# Side-chain swaps in a minibinder for peptidoglycan-associated lipoprotein

The target is peptidoglycan-associated lipoprotein from Acidobacteriota.

Target sequence: MRVSKSLTPLSLSALLAVGLGVACSKPKPAPAPAPAPAPAPVAAPAPAPAPAGPTAEELAQQRRDAEMKQYAADKAAALKNIHFDFDKSDIMESDRPTLQGIADFMKKYSDVKIQVAGNCDERGTNEYNLALGNRRAAAALDYLKGLGVDESRVSTISYGKEKPLCSDSNEACWSQNRRDEFTATTEHVAQ

Starting binder sequence: QNKEEIIENIGRIIKAMIKLLEKKAEREHHHHDEDSEEEKKIEKEEAKAFPALAEMLVDNLRKLA

Modelled complex:
Amino acid sequence: MRVSKSLTPLSLSALLAVGLGVACSKPKPAPAPAPAPAPAPVAAPAPAPAPAGPTAEELAQQRRDAEMKQYAADKAAALKNIHFDFDKSDIMESDRPTLQGIADFMKKYSDVKIQVAGNCDERGTNEYNLALGNRRAAAALDYLKGLGVDESRVSTISYGKEKPLCSDSNEACWSQNRRDEFTATTEHVAQ
Amino acid sequence: QNKEEIIENIGRIIKAMIKLLEKKAEREHHHHDEDSEEEKKIEKEEAKAFPALAEMLVDNLRKLA
């Protein structure tokens, strides 16, 4: 196709000279300069369109997802057990930082509600330990109230000795069972 | 709110209260003047447990309402 354009009428004139010029060593009609086809370098494909950035809804979802991930991490860091001495329901000094952390967590996530589950070691009757576990849960609730947590956001339950973490009859196990557990009963929802 | 868990709690509380009433009735039927100091201590502690269990029962019943 490029070649056919070069064969304009000028090419025909050269042929008419043939009747004499066959012996001429000259003819080298210059082909039309290649059209260097400055084929427009526009032929370089346009760069693929940059991927569209996230939509406003995609950004909002990314924000909610990040917030829920942070919530899960904050919850896991805050909702740790507290422990008690044998037959006592007094909050131990060593557990005050844990209760402060729970209070701070609940202030950060104002829609969260928790349950405090009181527990006992195996010693004593089920009936006695059911009541003791309730006193342990109530002590934690009272402490959290003193830290400014709304009582309506905290429920209490006692398992007495019916939900042990371990069953060995020794202090290593008993000290683990004398505890309050904290669980979220209403979870945070990112808006 | 897990209603099944609340109902299980109510059951545990009622069972504990019934057992304390049975223990009290057994002590009254036998009339033991020779109770040891340990038995007197246990009896006193169980007497404290009953009103606490009753309050726990009311609290759990309110959660169902």

Nothing here has been assayed: all structures and effects on binding are a model's predictions.

## Round 1: A to E at position 52

Problem: Would swapping A to E at position 52, in the binder's second helix, change how it binds?

Solution: Yes, it is predicted to bind more strongly, and the swap is kept. Alanine only grazes the target's A131. Glutamate lies against A131 and R135 and forms a salt bridge with R135. That charge pairing probably outweighs a new, potentially repulsive approach between binder E46 and target E127.

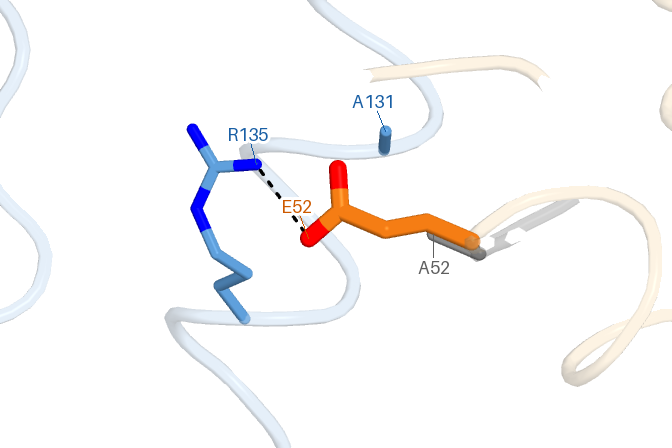
A to E at position 52 beside A131 and R135, with the old side chain gray, the new one orange and target residues blue. These views use one predicted model apiece and draw its polar contacts as dashes; the text counts only contacts that most of the models share.

## Round 2: L to F at position 20

Problem: Should L to F at position 20, in the binder's first helix, be carried forward?

Solution: No, it is predicted to undermine binding. Leucine rests against the target's E127, whereas phenylalanine hardly reaches it. The bulky, rigid ring may fit this spot poorly.

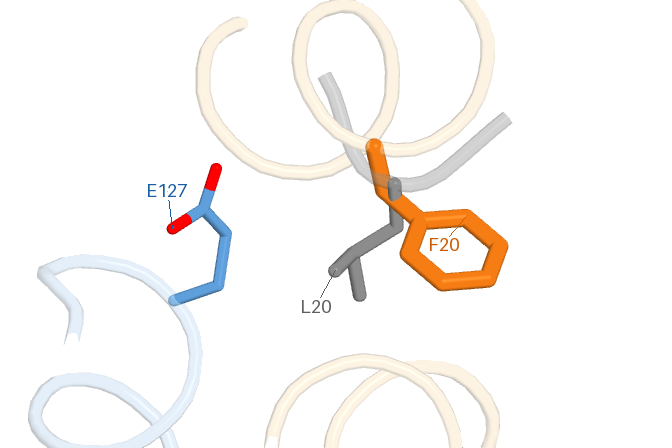
L to F at position 20, with target E127.

## Round 3: R to I at position 12

Problem: Does R to I at position 12, in the first helix, make a better binder than the best design so far?

Solution: No, a far poorer one is predicted. Arginine lies against the target's Y159 and E162 and forms a salt bridge with E162. Isoleucine, short and uncharged, trades these for contact with target L130. A new salt bridge from binder K19 to target E127 apparently cannot compensate.

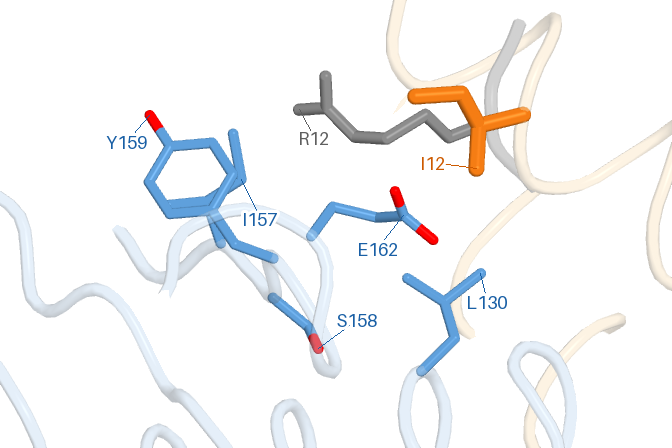
R to I at position 12, with target L130, Y159 and E162.

## Round 4: L to N at position 53

Problem: What happens to binding with L to N at position 53, in the second helix?

Solution: Predicted binding falls sharply. Leucine makes a hydrophobic contact with the target's L130, while the smaller, polar asparagine only brushes E127, L130 and A131. Losing the leucine pairing is the likely cost.

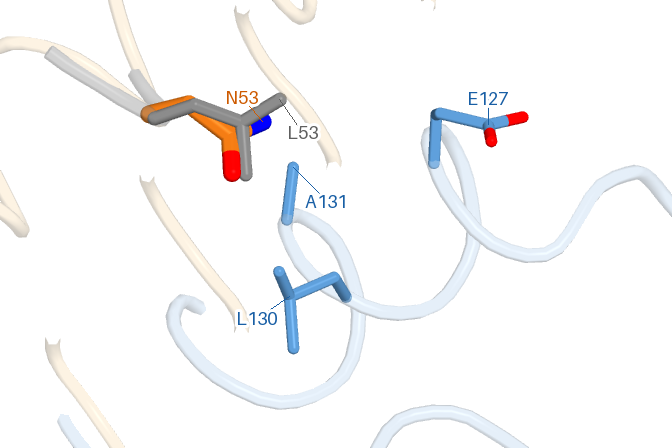
L to N at position 53, with target E127, L130 and A131.

## Round 5: R to F at position 12

Problem: Is the variant with R to F at position 12 predicted to bind more strongly?

Solution: No, it appears to bind much more weakly. Phenylalanine contacts the target's L130 and E162 but loses Y159 and the salt bridge. Binder E8 gains a salt bridge with target K163, and binder N9 a hydrogen bond to the target's S158 backbone, yet these do not rescue it. As with isoleucine, hydrophobic bulk seems no substitute for arginine's reach and charge.

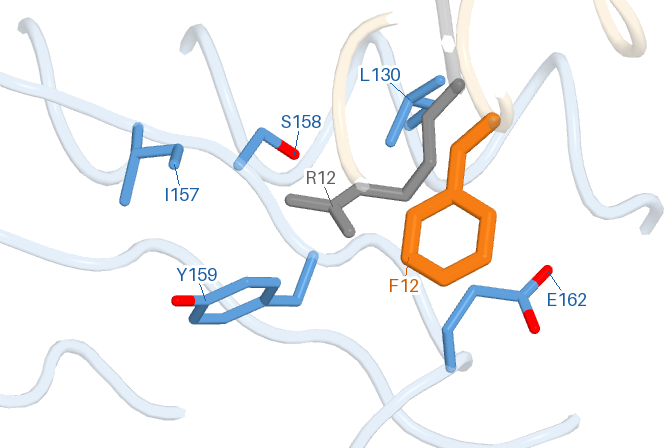
R to F at position 12, with target L130, Y159 and E162.

## Round 6: E to Y at position 52

Problem: Would E to Y at position 52 leave the binder binding any differently from the best design so far?

Solution: Yes, more weakly, the model predicts. Tyrosine still lies against the target's A131 and R135 but cannot form the salt bridge. Gains elsewhere, including a salt bridge from binder K19 to target E127, do not make up the difference. This suggests that glutamate's charge matters beyond filling space.

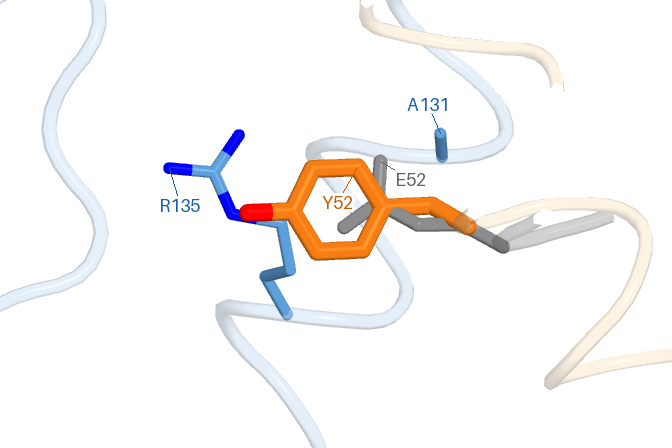
E to Y at position 52, with target A131 and R135.

## Round 7: L to M at position 20

Problem: Should L to M at position 20 go into the design?

Solution: No, it is expected to weaken binding. Methionine rests against the target's E127 just as leucine does, so the contacts do not explain the drop.

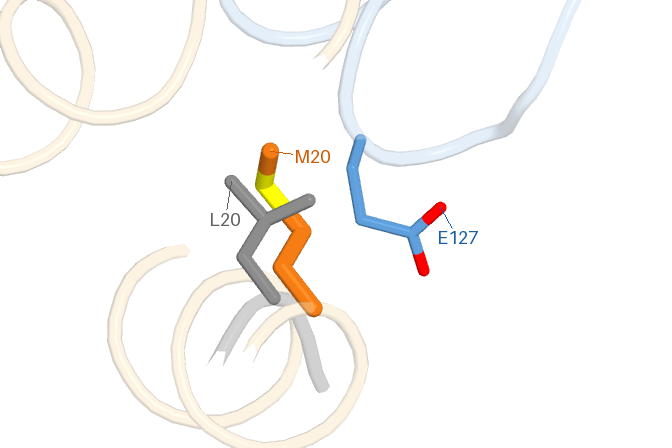
L to M at position 20, with target E127.

## Round 8: L to M at position 53

Problem: Does L to M at position 53 improve on the best design so far?

Solution: No, it is modelled as a far poorer binder. Methionine contacts the target's E127 instead of L130. The result comes even though binder E45 and E46 no longer sit near the target's acidic D87 and E127. Hydrophobicity alone seems insufficient here; leucine's fit against L130 probably matters.

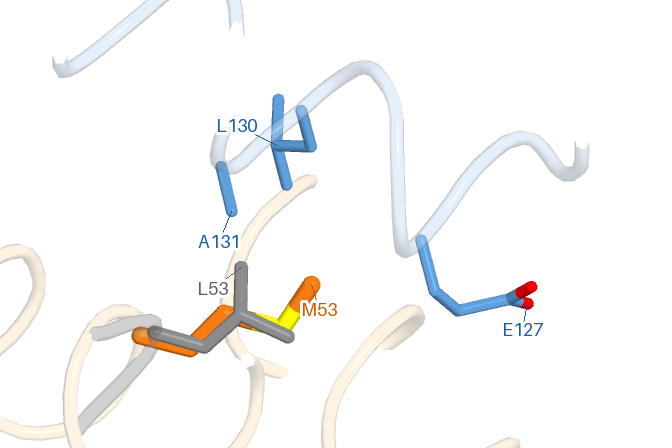
L to M at position 53, with target E127, L130 and A131.

## Round 9: L to V at position 20

Problem: If L to V at position 20 is introduced, what happens to binding?

Solution: Predicted binding increases, and V20 joins E52 in the best design so far. Valine keeps leucine's contact with the target's E127. Binder E45 is no longer near target D87, but that also happens in several weaker variants. Since phenylalanine and methionine both fare worse than leucine, a compact side chain may simply fit best.

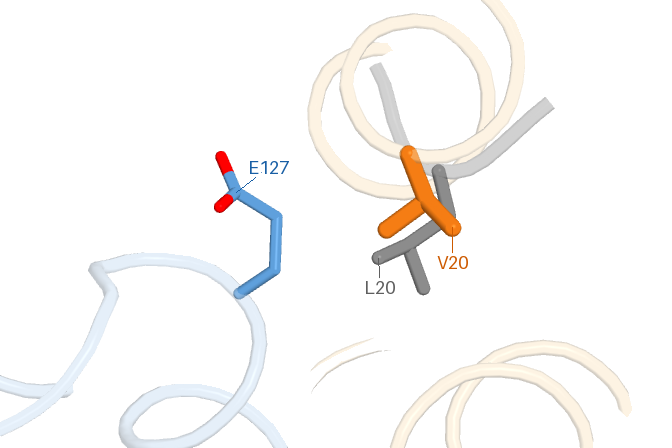
L to V at position 20, with target E127.

## Round 10: E to T at position 46

Problem: Is E to T at position 46, in the second helix, predicted to strengthen binding?

Solution: No, the variant appears to bind more weakly. Glutamate sits near the target's similarly charged E127, and threonine replaces that apparent repulsion with a neutral contact. This looks helpful, so the contacts leave the loss unexplained.

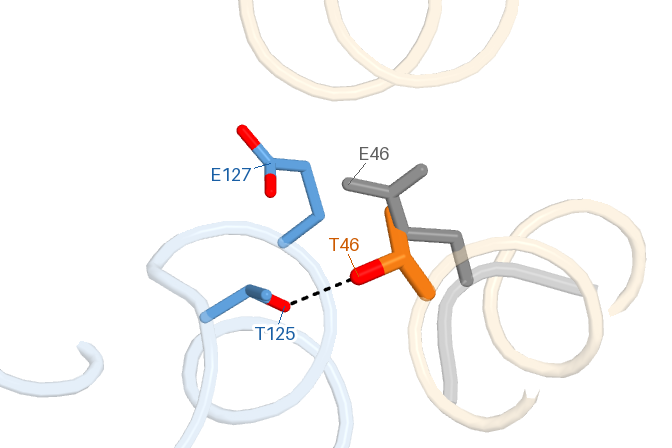
E to T at position 46, with target T125 and E127.

## Round 11: I to M at position 13

Problem: Would I to M at position 13, in the first helix, alter binding?

Solution: Yes, the binder is predicted to bind much more weakly. Both side chains only skim the target's L130, so the interface offers no explanation. Isoleucine may instead help hold the binder's own helices together.

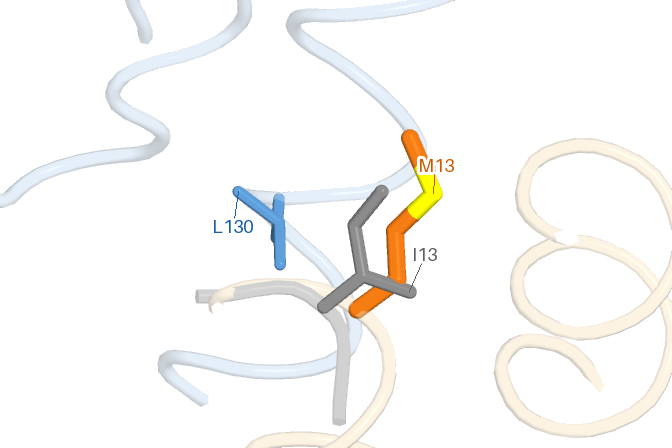
I to M at position 13, with target L130.

## Round 12: E to A at position 45

Problem: Should E to A at position 45, in the second helix, be adopted?

Solution: No, it seems to reduce binding in the model. Both residues contact the target's Y128. Alanine may cover less of the ring, though the contacts alone do not settle the cause.

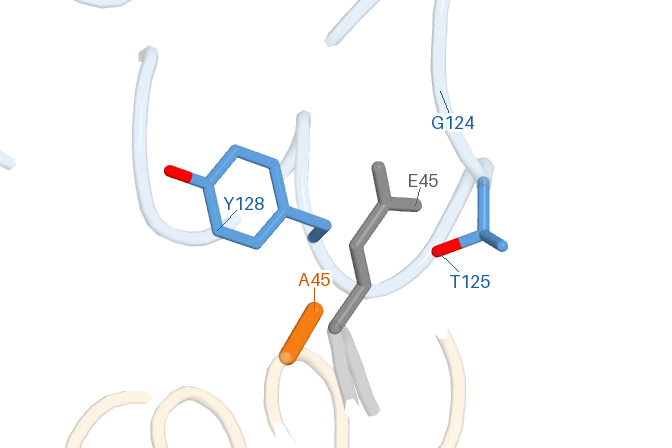
E to A at position 45, with target G124, T125 and Y128.

## Round 13: M to L at position 56

Problem: Does M to L at position 56, in the second helix, give a better binder?

Solution: No, the predicted binder is far poorer. Methionine spans the target's L130 and N134, while leucine keeps only N134. The longer, flexible chain is probably needed to reach L130.

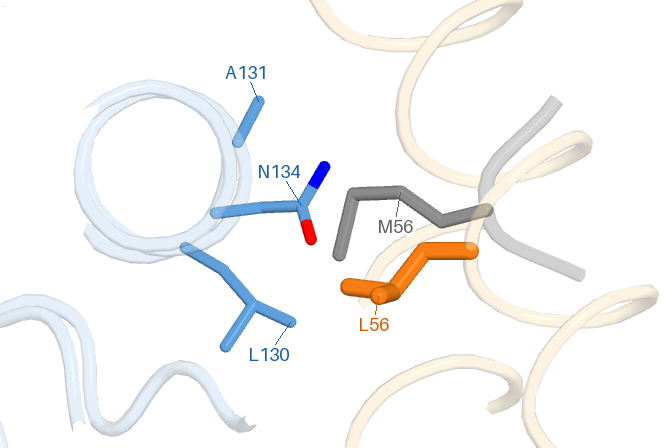
M to L at position 56, with target L130, A131 and N134.

## Round 14: N to Q at position 9

Problem: What does N to Q at position 9, in the first helix, do to binding?

Solution: Computed binding increases, and Q9 is carried forward with V20 and E52. Glutamine keeps asparagine's contact with the target's I157 and adds a hydrogen bond to the backbone of S158. Its extra methylene plausibly brings the amide within easier reach of that strand. Binder M56 also gains contact with target A131.

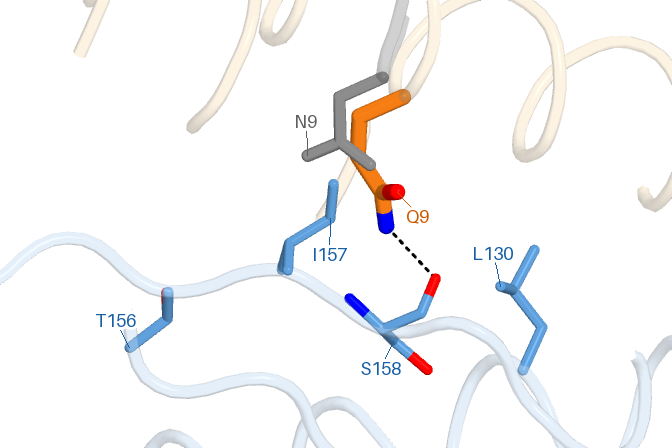
N to Q at position 9, with target I157 and S158.

## Round 15: A to L at position 49

Problem: Is the variant with A to L at position 49, in the second helix, predicted to bind more strongly?

Solution: No, it appears comparable, so A49 stays. Alanine lightly touches the target's E127, Y128 and A131, and leucine sits more firmly on E127 and Y128. Some like-charge approaches disappear, but binder E45 loses its contact with target Y128. Gains and losses may cancel.

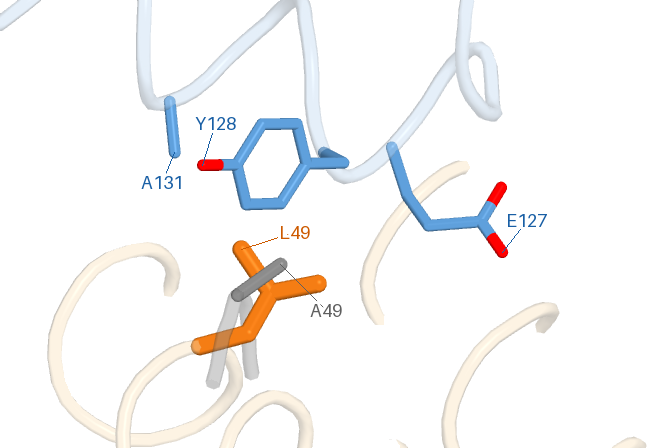
A to L at position 49, with target E127, Y128 and A131.

## Round 16: E to Q at position 5

Problem: Would E to Q at position 5, in the first helix, make any difference to binding?

Solution: No, essentially none is predicted, and E5 stays. Either side chain hydrogen-bonds to the target's Q115, which suggests that the charge is dispensable.

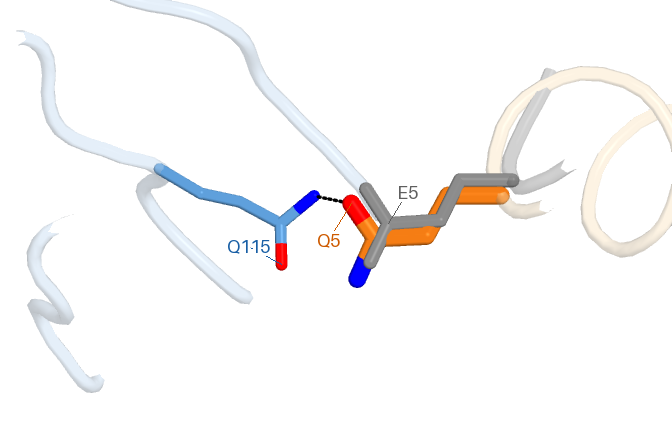
E to Q at position 5, with target Q115.

## Round 17: L to Q at position 53

Problem: Should L to Q at position 53 be carried forward?

Solution: No, it is predicted to undermine binding severely. The model cannot place this variant on the target reliably, so its contacts are unknown. Together with asparagine and methionine, it points to the importance of leucine's fit against target L130.

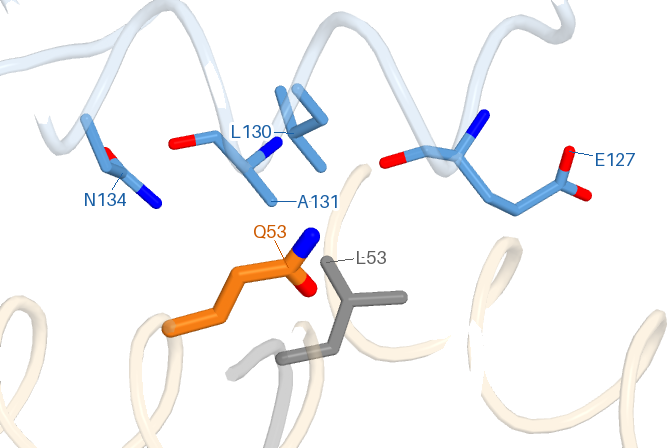
L to Q at position 53, with target E127, L130, A131 and N134.

## What this target wants from a binder

The best design overall combines N to Q at position 9, L to V at position 20 and A to E at position 52. It is predicted to bind far better than the starting design, with a confidently modelled interface.

Final binder sequence: QNKEEIIEQIGRIIKAMIKVLEKKAEREHHHHDEDSEEEKKIEKEEAKAFPELAEMLVDNLRKLA

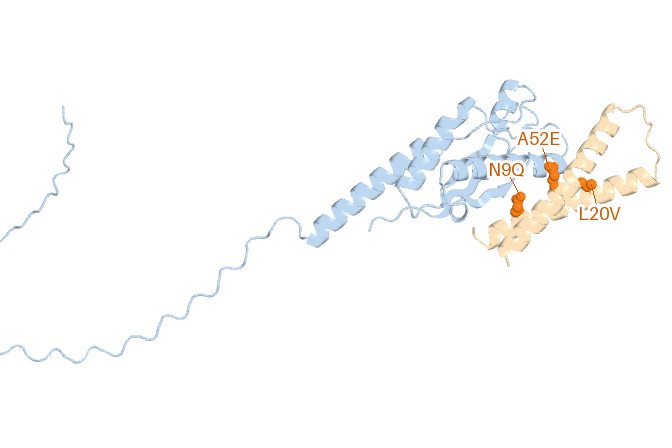
The final complex, with the target pale blue, the binder pale orange and side chains that differ from the start as orange spheres.

The predictions favor a hydrophobic center on the target's L130, supplied by the binder's branched L53 and long, flexible M56. They also favor keeping binder I13, despite its light contact, and R12. In the final model that arginine lies against target L130 and Y159 without the E162 salt bridge, so its value may not rest on that bridge alone.

Around this center, the predictions favor an acid at binder position 52 facing target R135, a glutamine at 9 reaching the target's S158 backbone, and a compact valine at 20 against target E127, which also pairs with binder K23. Position 5 accepts glutamate or glutamine, and position 49 alanine or leucine.

The swaps to avoid, by these predictions, are hydrophobic replacements for R12, larger side chains at 20, polar ones at 53, and seemingly conservative exchanges at 13, 53 and 56. Binder E45 and E46 are also best left in place, even though E46 sits near a like charge on the target.